# Nanobody mutations at an interface with Centromere protein V

The target is Centromere protein V from Pancrustacea: MSAMLKYSGSCHCGAIRYEVLAPRELRVVDCNCSVCTKKQNRHFVVPASNFKLVTGHTELTTYTFGTHQAKHMFCSKCGVQSFYIPRSNPDGMAIMPHCLNSPLPLKMVVEKFDGKNCEDQKSKNGFRDRSKH

The starting nanobody, numbered sequentially along its chain, is: DVQLVESGGGLVQPGGSLRLSCAASESLAYYIIMAWYRQGPGEQRELVAVITIFGSTNYADSVKGRFTISRDNAKNMVYLLMSNLRPEDTAVYYCNRGGAKPWGQGTQVTVSS

Here is the predicted structure of the unmutated complex.
Amino acid sequence: MSAMLKYSGSCHCGAIRYEVLAPRELRVVDCNCSVCTKKQNRHFVVPASNFKLVTGHTELTTYTFGTHQAKHMFCSKCGVQSFYIPRSNPDGMAIMPHCLNSPLPLKMVVEKFDGKNCEDQKSKNGFRDRSKH
Amino acid sequence: DVQLVESGGGLVQPGGSLRLSCAASESLAYYIIMAWYRQGPGEQRELVAVITIFGSTNYADSVKGRFTISRDNAKNMVYLLMSNLRPEDTAVYYCNRGGAKPWGQGTQVTVSS
């Protein structure tokens, strides 16, 4: 399986810039929960330690709903969401691959994810183990 | 990379309280989340609590209502206030920025029944 790459990403206006350590081959999920459907959310998850915000800390706006466990963050200037903290992996970061600028991943495999019916897949502590590589 | 040092563990009776501290070697403002994990005897390490840079939190179901995570970015400190402790809370507690290796030494919490 492929080595880890350091990807650089941003929102559209450039106010939010970040780096992600992730494999060359990305397992991307297509989430069907209500907010993800409206955003056309495709993401992959990394441990939070593999994510670094380079600039734009003060330019993030956070949105939560329902149980308020997922922390959706987006650029306050241009509205683009490049990442968020998923409900199932609060020590992880969900990354939108379409906001990565360089390098391009070698391969992306897209899988459907039933975000509406995932509660019974949680660990004994109510968290999922999807922030691992 | 940031160095994290856990402290504040000890022996307590059931129903007791402890506050764990995590001192960071650099500014916590660079990290979107900080977290506490624990590992009990013969168990795998598990996530206990997460706090975001904005102050919002998530907790494991087993500790909700009893534990409070907090951060002080000016002092580069993360805390875990543990109340109403139970024997099953006995573990080594670790502070981490979310899956970072190597893990710290941790701080032992023992709740004797």
């Amino acid at each position: 399986m492929s080595a880890m790459l350091k990807y650089s990403g941003s929102c559209h206006c450039g106010a939010i810039r970040y780096e992600v350590l992730a494999p060359r081959e990305l397992r991307v999920v297509d989430c069907n929960c209500s907010v993800c459907t409206k955003k056309q959310n495709r993401h992959f998850v990394v441990p939070a330690s593999n994510f670094k915000l380079v600039t734009g800390h003060t330019e993030l706006t956070t949105y939560t709903f329902g149980t308020h466990q997922a922390k959706h963050m987006f650029c306050s200037k241009c509205g683009v969401q490049s990442f968020y903290i998923p409900r199932s992996n609060p020590d992880g970061m969900a990354i939108m691959p379409h906001c990565l600028n360089s390098p391009l991943p070698l391969k992306m495999v897209v899988e459907k994810f039933d975000g509406k019916n995932c509660e019974d897949q949680k660990s004994k502590n109510g968290f999922r183990d999807r922030s691992k590589h | 990379d940031v160095q994290l040092v856990e402290s504040g563990g000890g022996l307590v009776q059931p129903g007791g309280s402890l506050r764990l501290s995590c001192a960071a070697s650099e500014s916590l403002a660079y990290y979107i989340i900080m977290a506490w994990y624990r590992q009990g005897p013969g168990e795998q390490r598990e996530l206990v609590a997460v706090i975001t840079i904005f102050g919002s939190t998530n907790y494991a179901d087993s500790v909700k209502g009893r534990f409070t995570i907090s951060r002080d970015n000016a002092k580069n400190m993360v805390y875990l206030l543990m109340s109403n402790l139970r024997p099953e809370d006995t573990a080594v507690y670790y502070c981490n920025r979310g899956g970072a290796k190597p893990w710290g030494q941790g701080t032992q919490v023992t709740v004797s029944s």

All structures and outcomes here are computed predictions, and no affinity has been measured.

1. The candidate I33F/I53F is expected to be a much weaker binder than the starting nanobody, which remains the baseline. Ile33 in CDR1 lies against the target's Ala48, Ile85 and Asp91, while Ile53 in CDR2 meets the target's His57. With both replaced by phenylalanine, the complex cannot be modelled reliably. The larger rings may crowd the interface, but their separate effects are unknown.

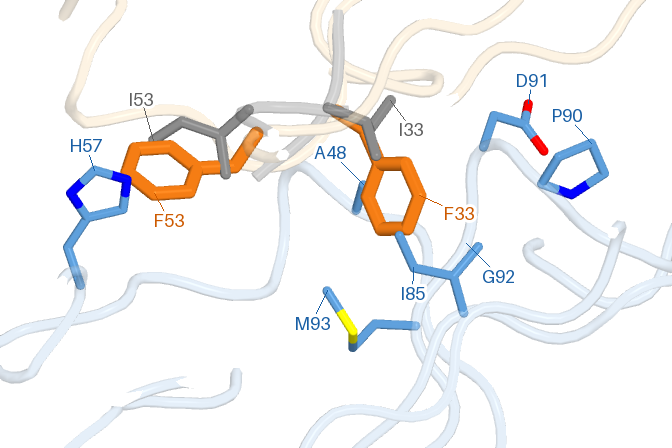
I33F/I53F laid onto the earlier design's pose near target Ala48, His57, Ile85 and Asp91, with old side chains gray, new ones orange and target residues blue. Each close-up shows one of several predicted models, with close polar atoms joined by dashes; the discussion ignores those that don't recur across predictions.

2. With I33V/S56R, the nanobody is expected to be a weaker binder, and no dependable pose emerges. Valine offers one carbon less to the surface that Ile33 covers. In CDR2, Ser56 rests against the target's Lys71, so arginine could bring like charges together. Either mutation could be responsible, and neither is kept.

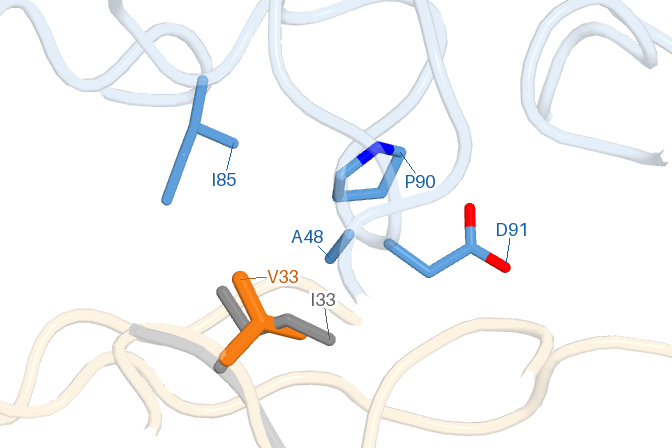
I33V beside target Ala48, Ile85, Pro90 and Asp91.

3. N58T is expected to bind about as strongly as the baseline and is not adopted. Asparagine and threonine at this CDR2 position both touch Pro90, in a target loop. Exchanging one small polar side chain for another apparently makes little difference there.

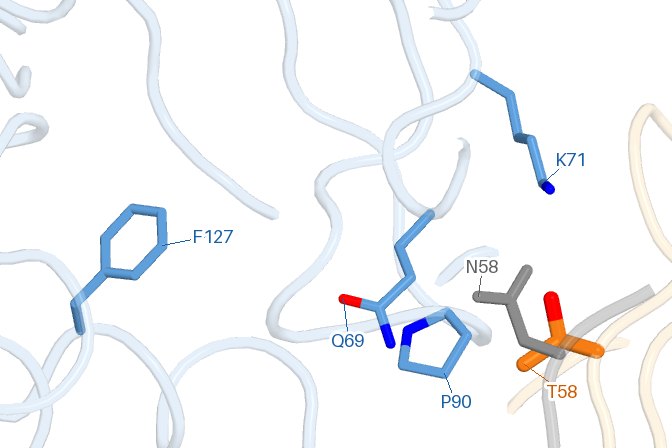
N58T near target Gln69, Lys71, Pro90 and Phe127.

4. For R97L, predicted binding is also essentially unchanged, so the baseline stands. Arg97 in CDR3 leans on the target's Ser49 and hydrogen-bonds to its backbone. Leucine stays against Ser49, with a hydrogen bond between the two main chains, which suggests that a positive charge is not essential. Other shifts, including a new salt bridge from binder Glu26 to target Lys52 and a lost contact between binder Leu47 and target Pro90, bring no net gain.

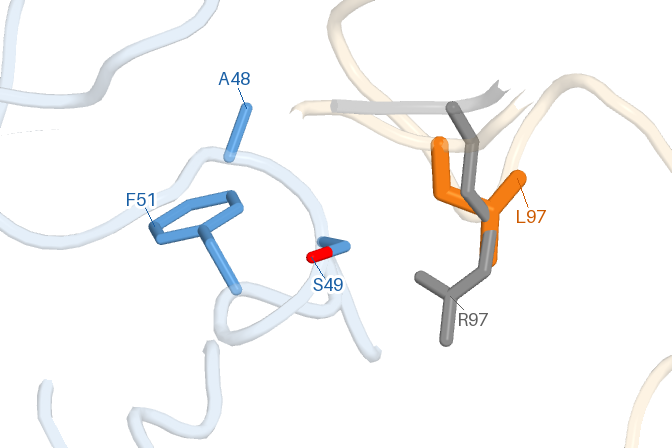
R97L with target Ala48, Ser49 and Phe51.

5. I33Y alone is expected to give a much weaker binder and is discarded. Where isoleucine fitted against the target's Ala48, Ile85 and Asp91, tyrosine leaves no credible bound arrangement. This candidate isolates position 33 and, together with the phenylalanine and valine candidates, suggests a site closely matched to isoleucine's size and shape.

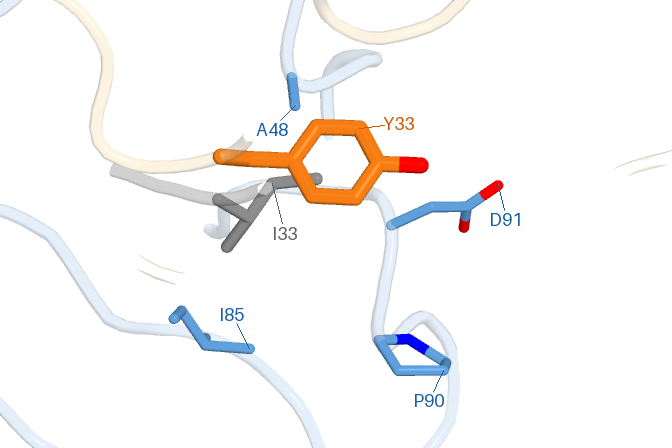
I33Y among target Ala48, Ile85, Pro90 and Asp91.

6. A weaker binder is expected from V50P/I53P, and the baseline is retained. In CDR2, Val50 contacts the target's Pro90 and Asp91, and Ile53 contacts His57. The new contacts are unknown because the pose is uncertain. Proline restricts the backbone and removes its amide hydrogen, so either mutation might distort CDR2.

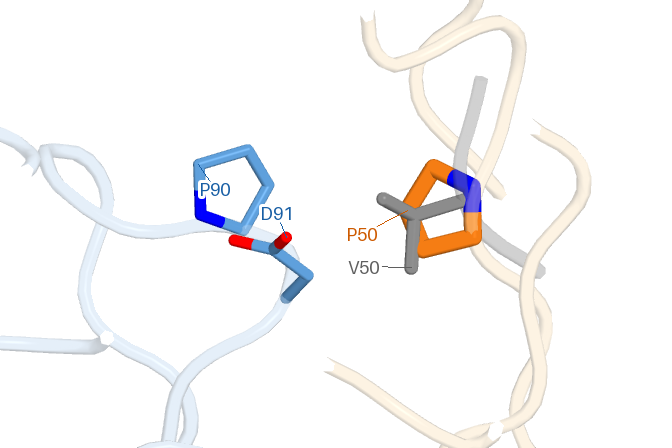
V50P next to target Pro90 and Asp91.

7. The pair I32L/G98E is expected to be a much weaker binder and is set aside. Ile32 in CDR1 occupies a hydrophobic patch formed by the target's Phe51, Leu53, Ile85 and Met93. Gly98 in CDR3 forms main-chain hydrogen bonds with Ala48 and Ser49 of a target helix. No trustworthy pose remains. Leucine's different branching could spoil the fit, or glutamate could obstruct the close approach that glycine allows.

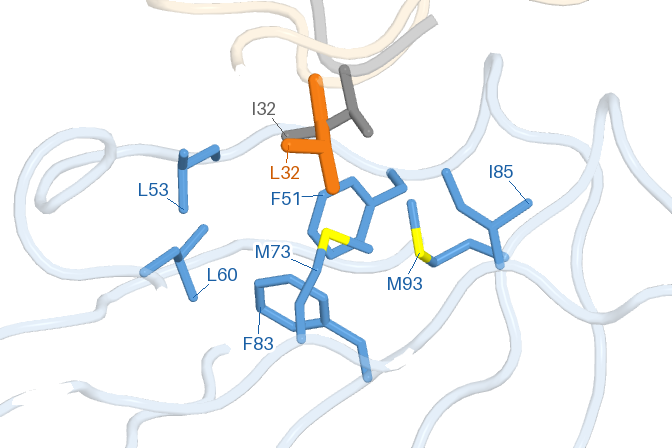
I32L in the patch around target Phe51, Leu53, Ile85 and Met93.

8. A29T/Y30Q is expected to be a stronger binder and becomes the baseline. In CDR1, Ala29 had no persistent contact and Tyr30 only grazed the target's Leu53. Thr29 now reaches target His57, while Gln30 lies along Lys52, hydrogen-bonds to it and pairs its backbone with that of Leu53. Binder Phe54 also picks up target Thr62. The pair plausibly helps by engaging an underused target strand and the neighbouring helix, although the credit cannot be divided.

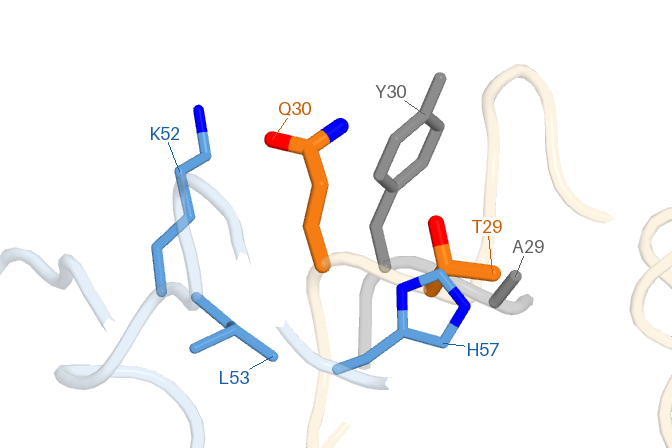
A29T/Y30Q facing target Lys52, Leu53 and His57.

9. Adding S56Q/N58F is expected to make a stronger binder, and both mutations are carried forward. Gln56 keeps serine's contact with the target's Lys71. Phe58 gives up a hydrogen bond that Asn58 makes to Lys71 in this baseline, but stays against Pro90. Aromatic rings stack well on proline, which may offer something that asparagine and threonine do not. The binder also gains a salt bridge from Glu26 to target Lys52 and a hydrogen bond from Asn96 to target Ser49, so the source of the improvement is uncertain.

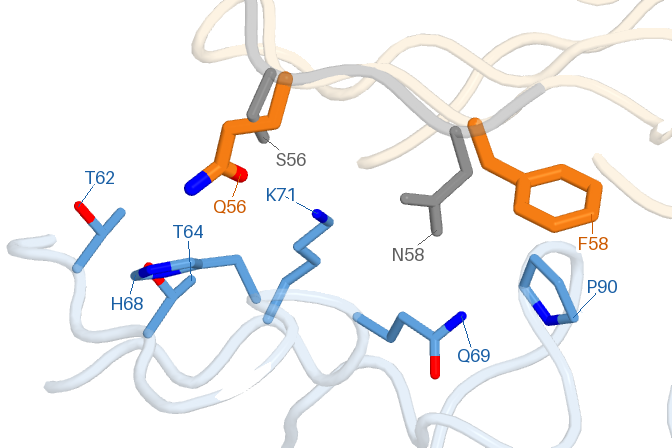
S56Q/N58F near target Thr62, Lys71 and Pro90.

10. The candidate Q30E/R97I is expected to be a much weaker binder, leaving the baseline in place. Glu30 preserves the backbone pairing with target Leu53 and forms a salt bridge with Lys52, but binder Glu26 loses its own bridge to that lysine. Ile97 keeps the main-chain bond to target Ser49, while arginine's additional hydrogen bond and the one from binder Asn96 disappear. The new charge pair may merely replace the old one. Since leucine was tolerated at 97, losing arginine is not an obvious explanation, though isoleucine's branching near the backbone could matter.

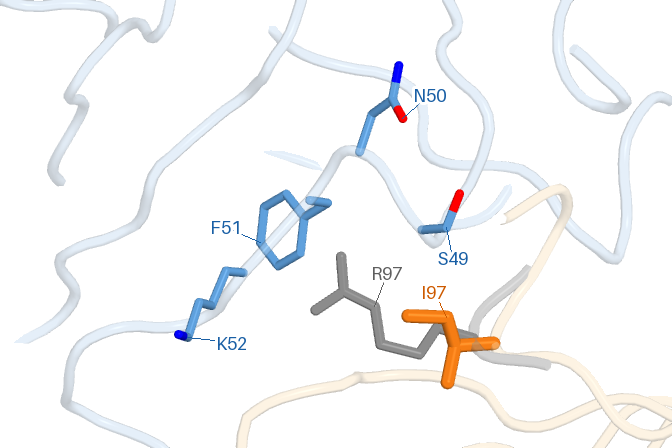
R97I beside target Ser49, Asn50, Phe51 and Lys52.

11. With Y31L/F54I, a weaker binder is expected, and neither mutation is retained. Tyr31 in CDR1 only brushes the target's Lys52, and leucine makes no lasting contact. Phe54 in CDR2 spans target Leu60, Thr62 and Met73, whereas the smaller isoleucine misses Met73. Binder Ile32 also loses target Phe83, and the Glu26 salt bridge and Asn96 hydrogen bond vanish. Reduced hydrophobic coverage may contribute, but this pair cannot establish it.

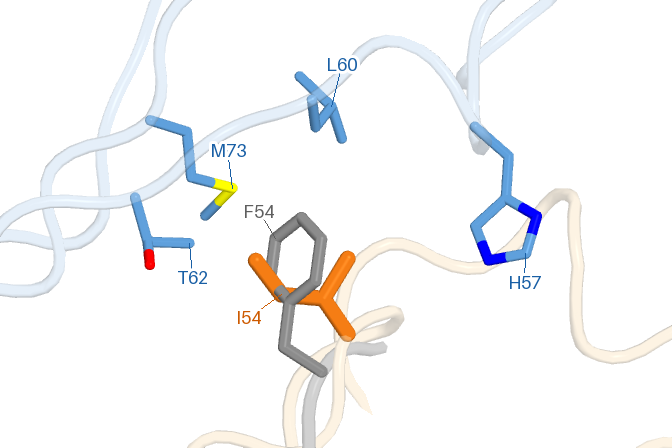
F54I with target His57, Leu60, Thr62 and Met73.

12. On its own, Y31L is expected to be a weaker binder and is again dropped. Beyond tyrosine's faint touch on target Lys52, the losses fall on its CDR1 neighbours: Glu26 and Gln30 give up contacts with Lys52, and Thr29 leaves target His57. New contacts from binder Ile32 to target Leu53 and binder Thr57 to target Lys71 do not compensate. Tyr31 may therefore support the shape of the loop. This mutation could also account for the previous result without any cost from F54I.

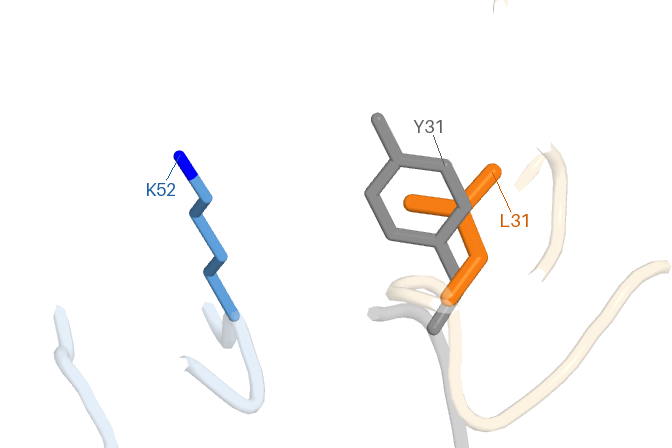
Y31L near target Lys52.

13. A100G is expected to be a stronger binder and takes over as the baseline. Glycine at this CDR3 position keeps the backbone hydrogen bond to target Ser49 but loses alanine's contact with Pro47. The bond from binder Asn96 to Ser49 also goes. The contacts do not explain the gain, though glycine's conformational freedom might let the loop settle with less strain.

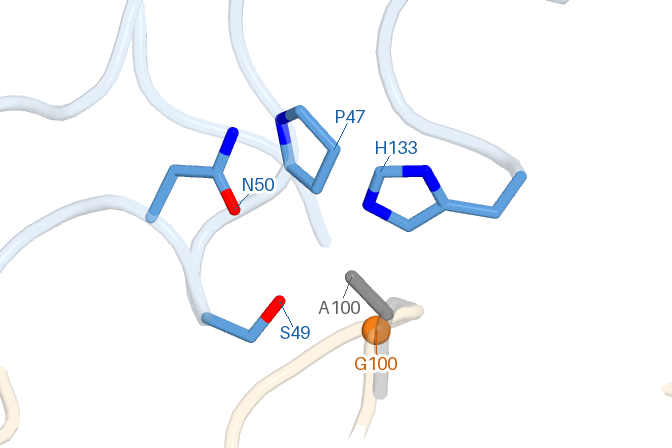
A100G near target Pro47, Ser49, Asn50 and His133.

14. R97Y is expected to yield a weaker binder, so arginine stays. Tyrosine still touches target Ser49, with a main-chain hydrogen bond in place of arginine's bond, and binder Gln30 regains a hydrogen bond to target Lys52. Leucine engaged Ser49 in the same way without penalty, so the contacts leave the difference unexplained. A rigid ring may be harder to accommodate than a flexible chain.

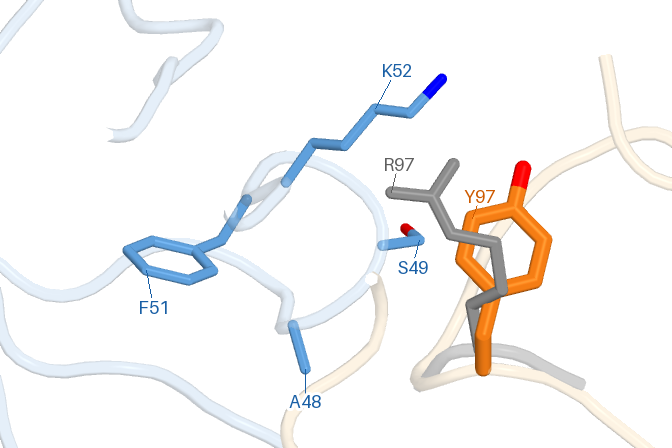
R97Y beside target Ala48, Ser49, Phe51 and Lys52.

15. The candidate T29N is expected to be a stronger binder and becomes the baseline. Threonine simply rests against the target's His57, whereas asparagine also hydrogen-bonds to it. The amide's extra reach probably suits this polar partner. Nearby, binder Phe54 gains target Thr61, while binder Ile53 releases His57.

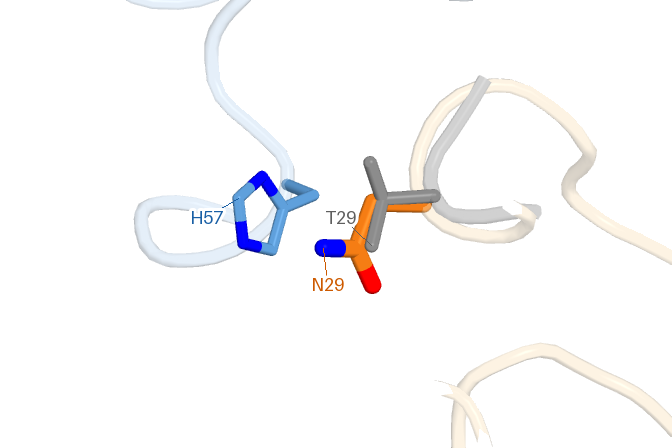
T29N facing target His57.

The best design carries A29N/Y30Q/S56Q/N58F/A100G, has a confidently modelled interface and is expected to be a much stronger binder than the starting nanobody: DVQLVESGGGLVQPGGSLRLSCAASESLNQYIIMAWYRQGPGEQRELVAVITIFGQTFYADSVKGRFTISRDNAKNMVYLLMSNLRPEDTAVYYCNRGGGKPWGQGTQVTVSS

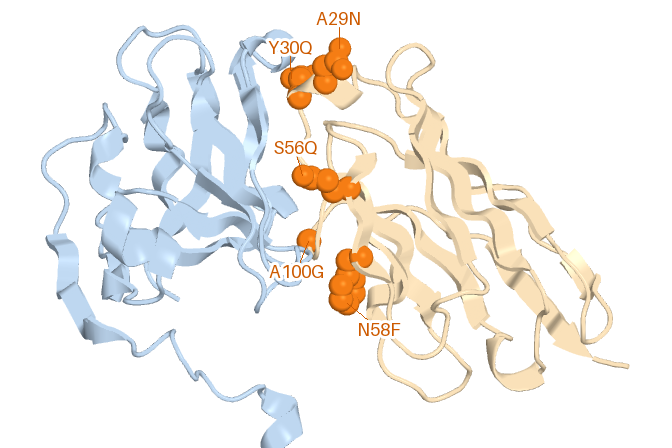
The whole final complex, with the target pale blue, the binder pale orange and side chains that differ from the start as orange spheres.

The predictions favor keeping the binder's hydrophobic centre: Ile32 against target Phe51, Met73, Phe83 and Met93, Ile33 against Ala48 and Ile85, and Phe54 across Leu60 to Thr62 and Met73. The target's Pro90–Asp91 loop is met by binder Leu47, Val50 and Phe58, with Tyr37 hydrogen-bonding to Asp91. Around this centre they favor neutral amides, with Asn29 at target His57, Gln30 along Lys52 and Leu53, and Gln56 at Thr62 and Lys71, while binder Glu26 supplies the charge opposite Lys52. In CDR3, glycines at 98 and 100 present their backbones to target Ser49, and position 97 accepts arginine or leucine.

The clearest mutations to avoid are tyrosine at 33 or 97 and leucine at 31. The predictions also disfavor other size changes at 33, prolines in CDR2, arginine at 56, glutamate at 30 or 98, leucine at 32 and isoleucine at 54 or 97, although these appear only in pairs and their individual costs are unresolved.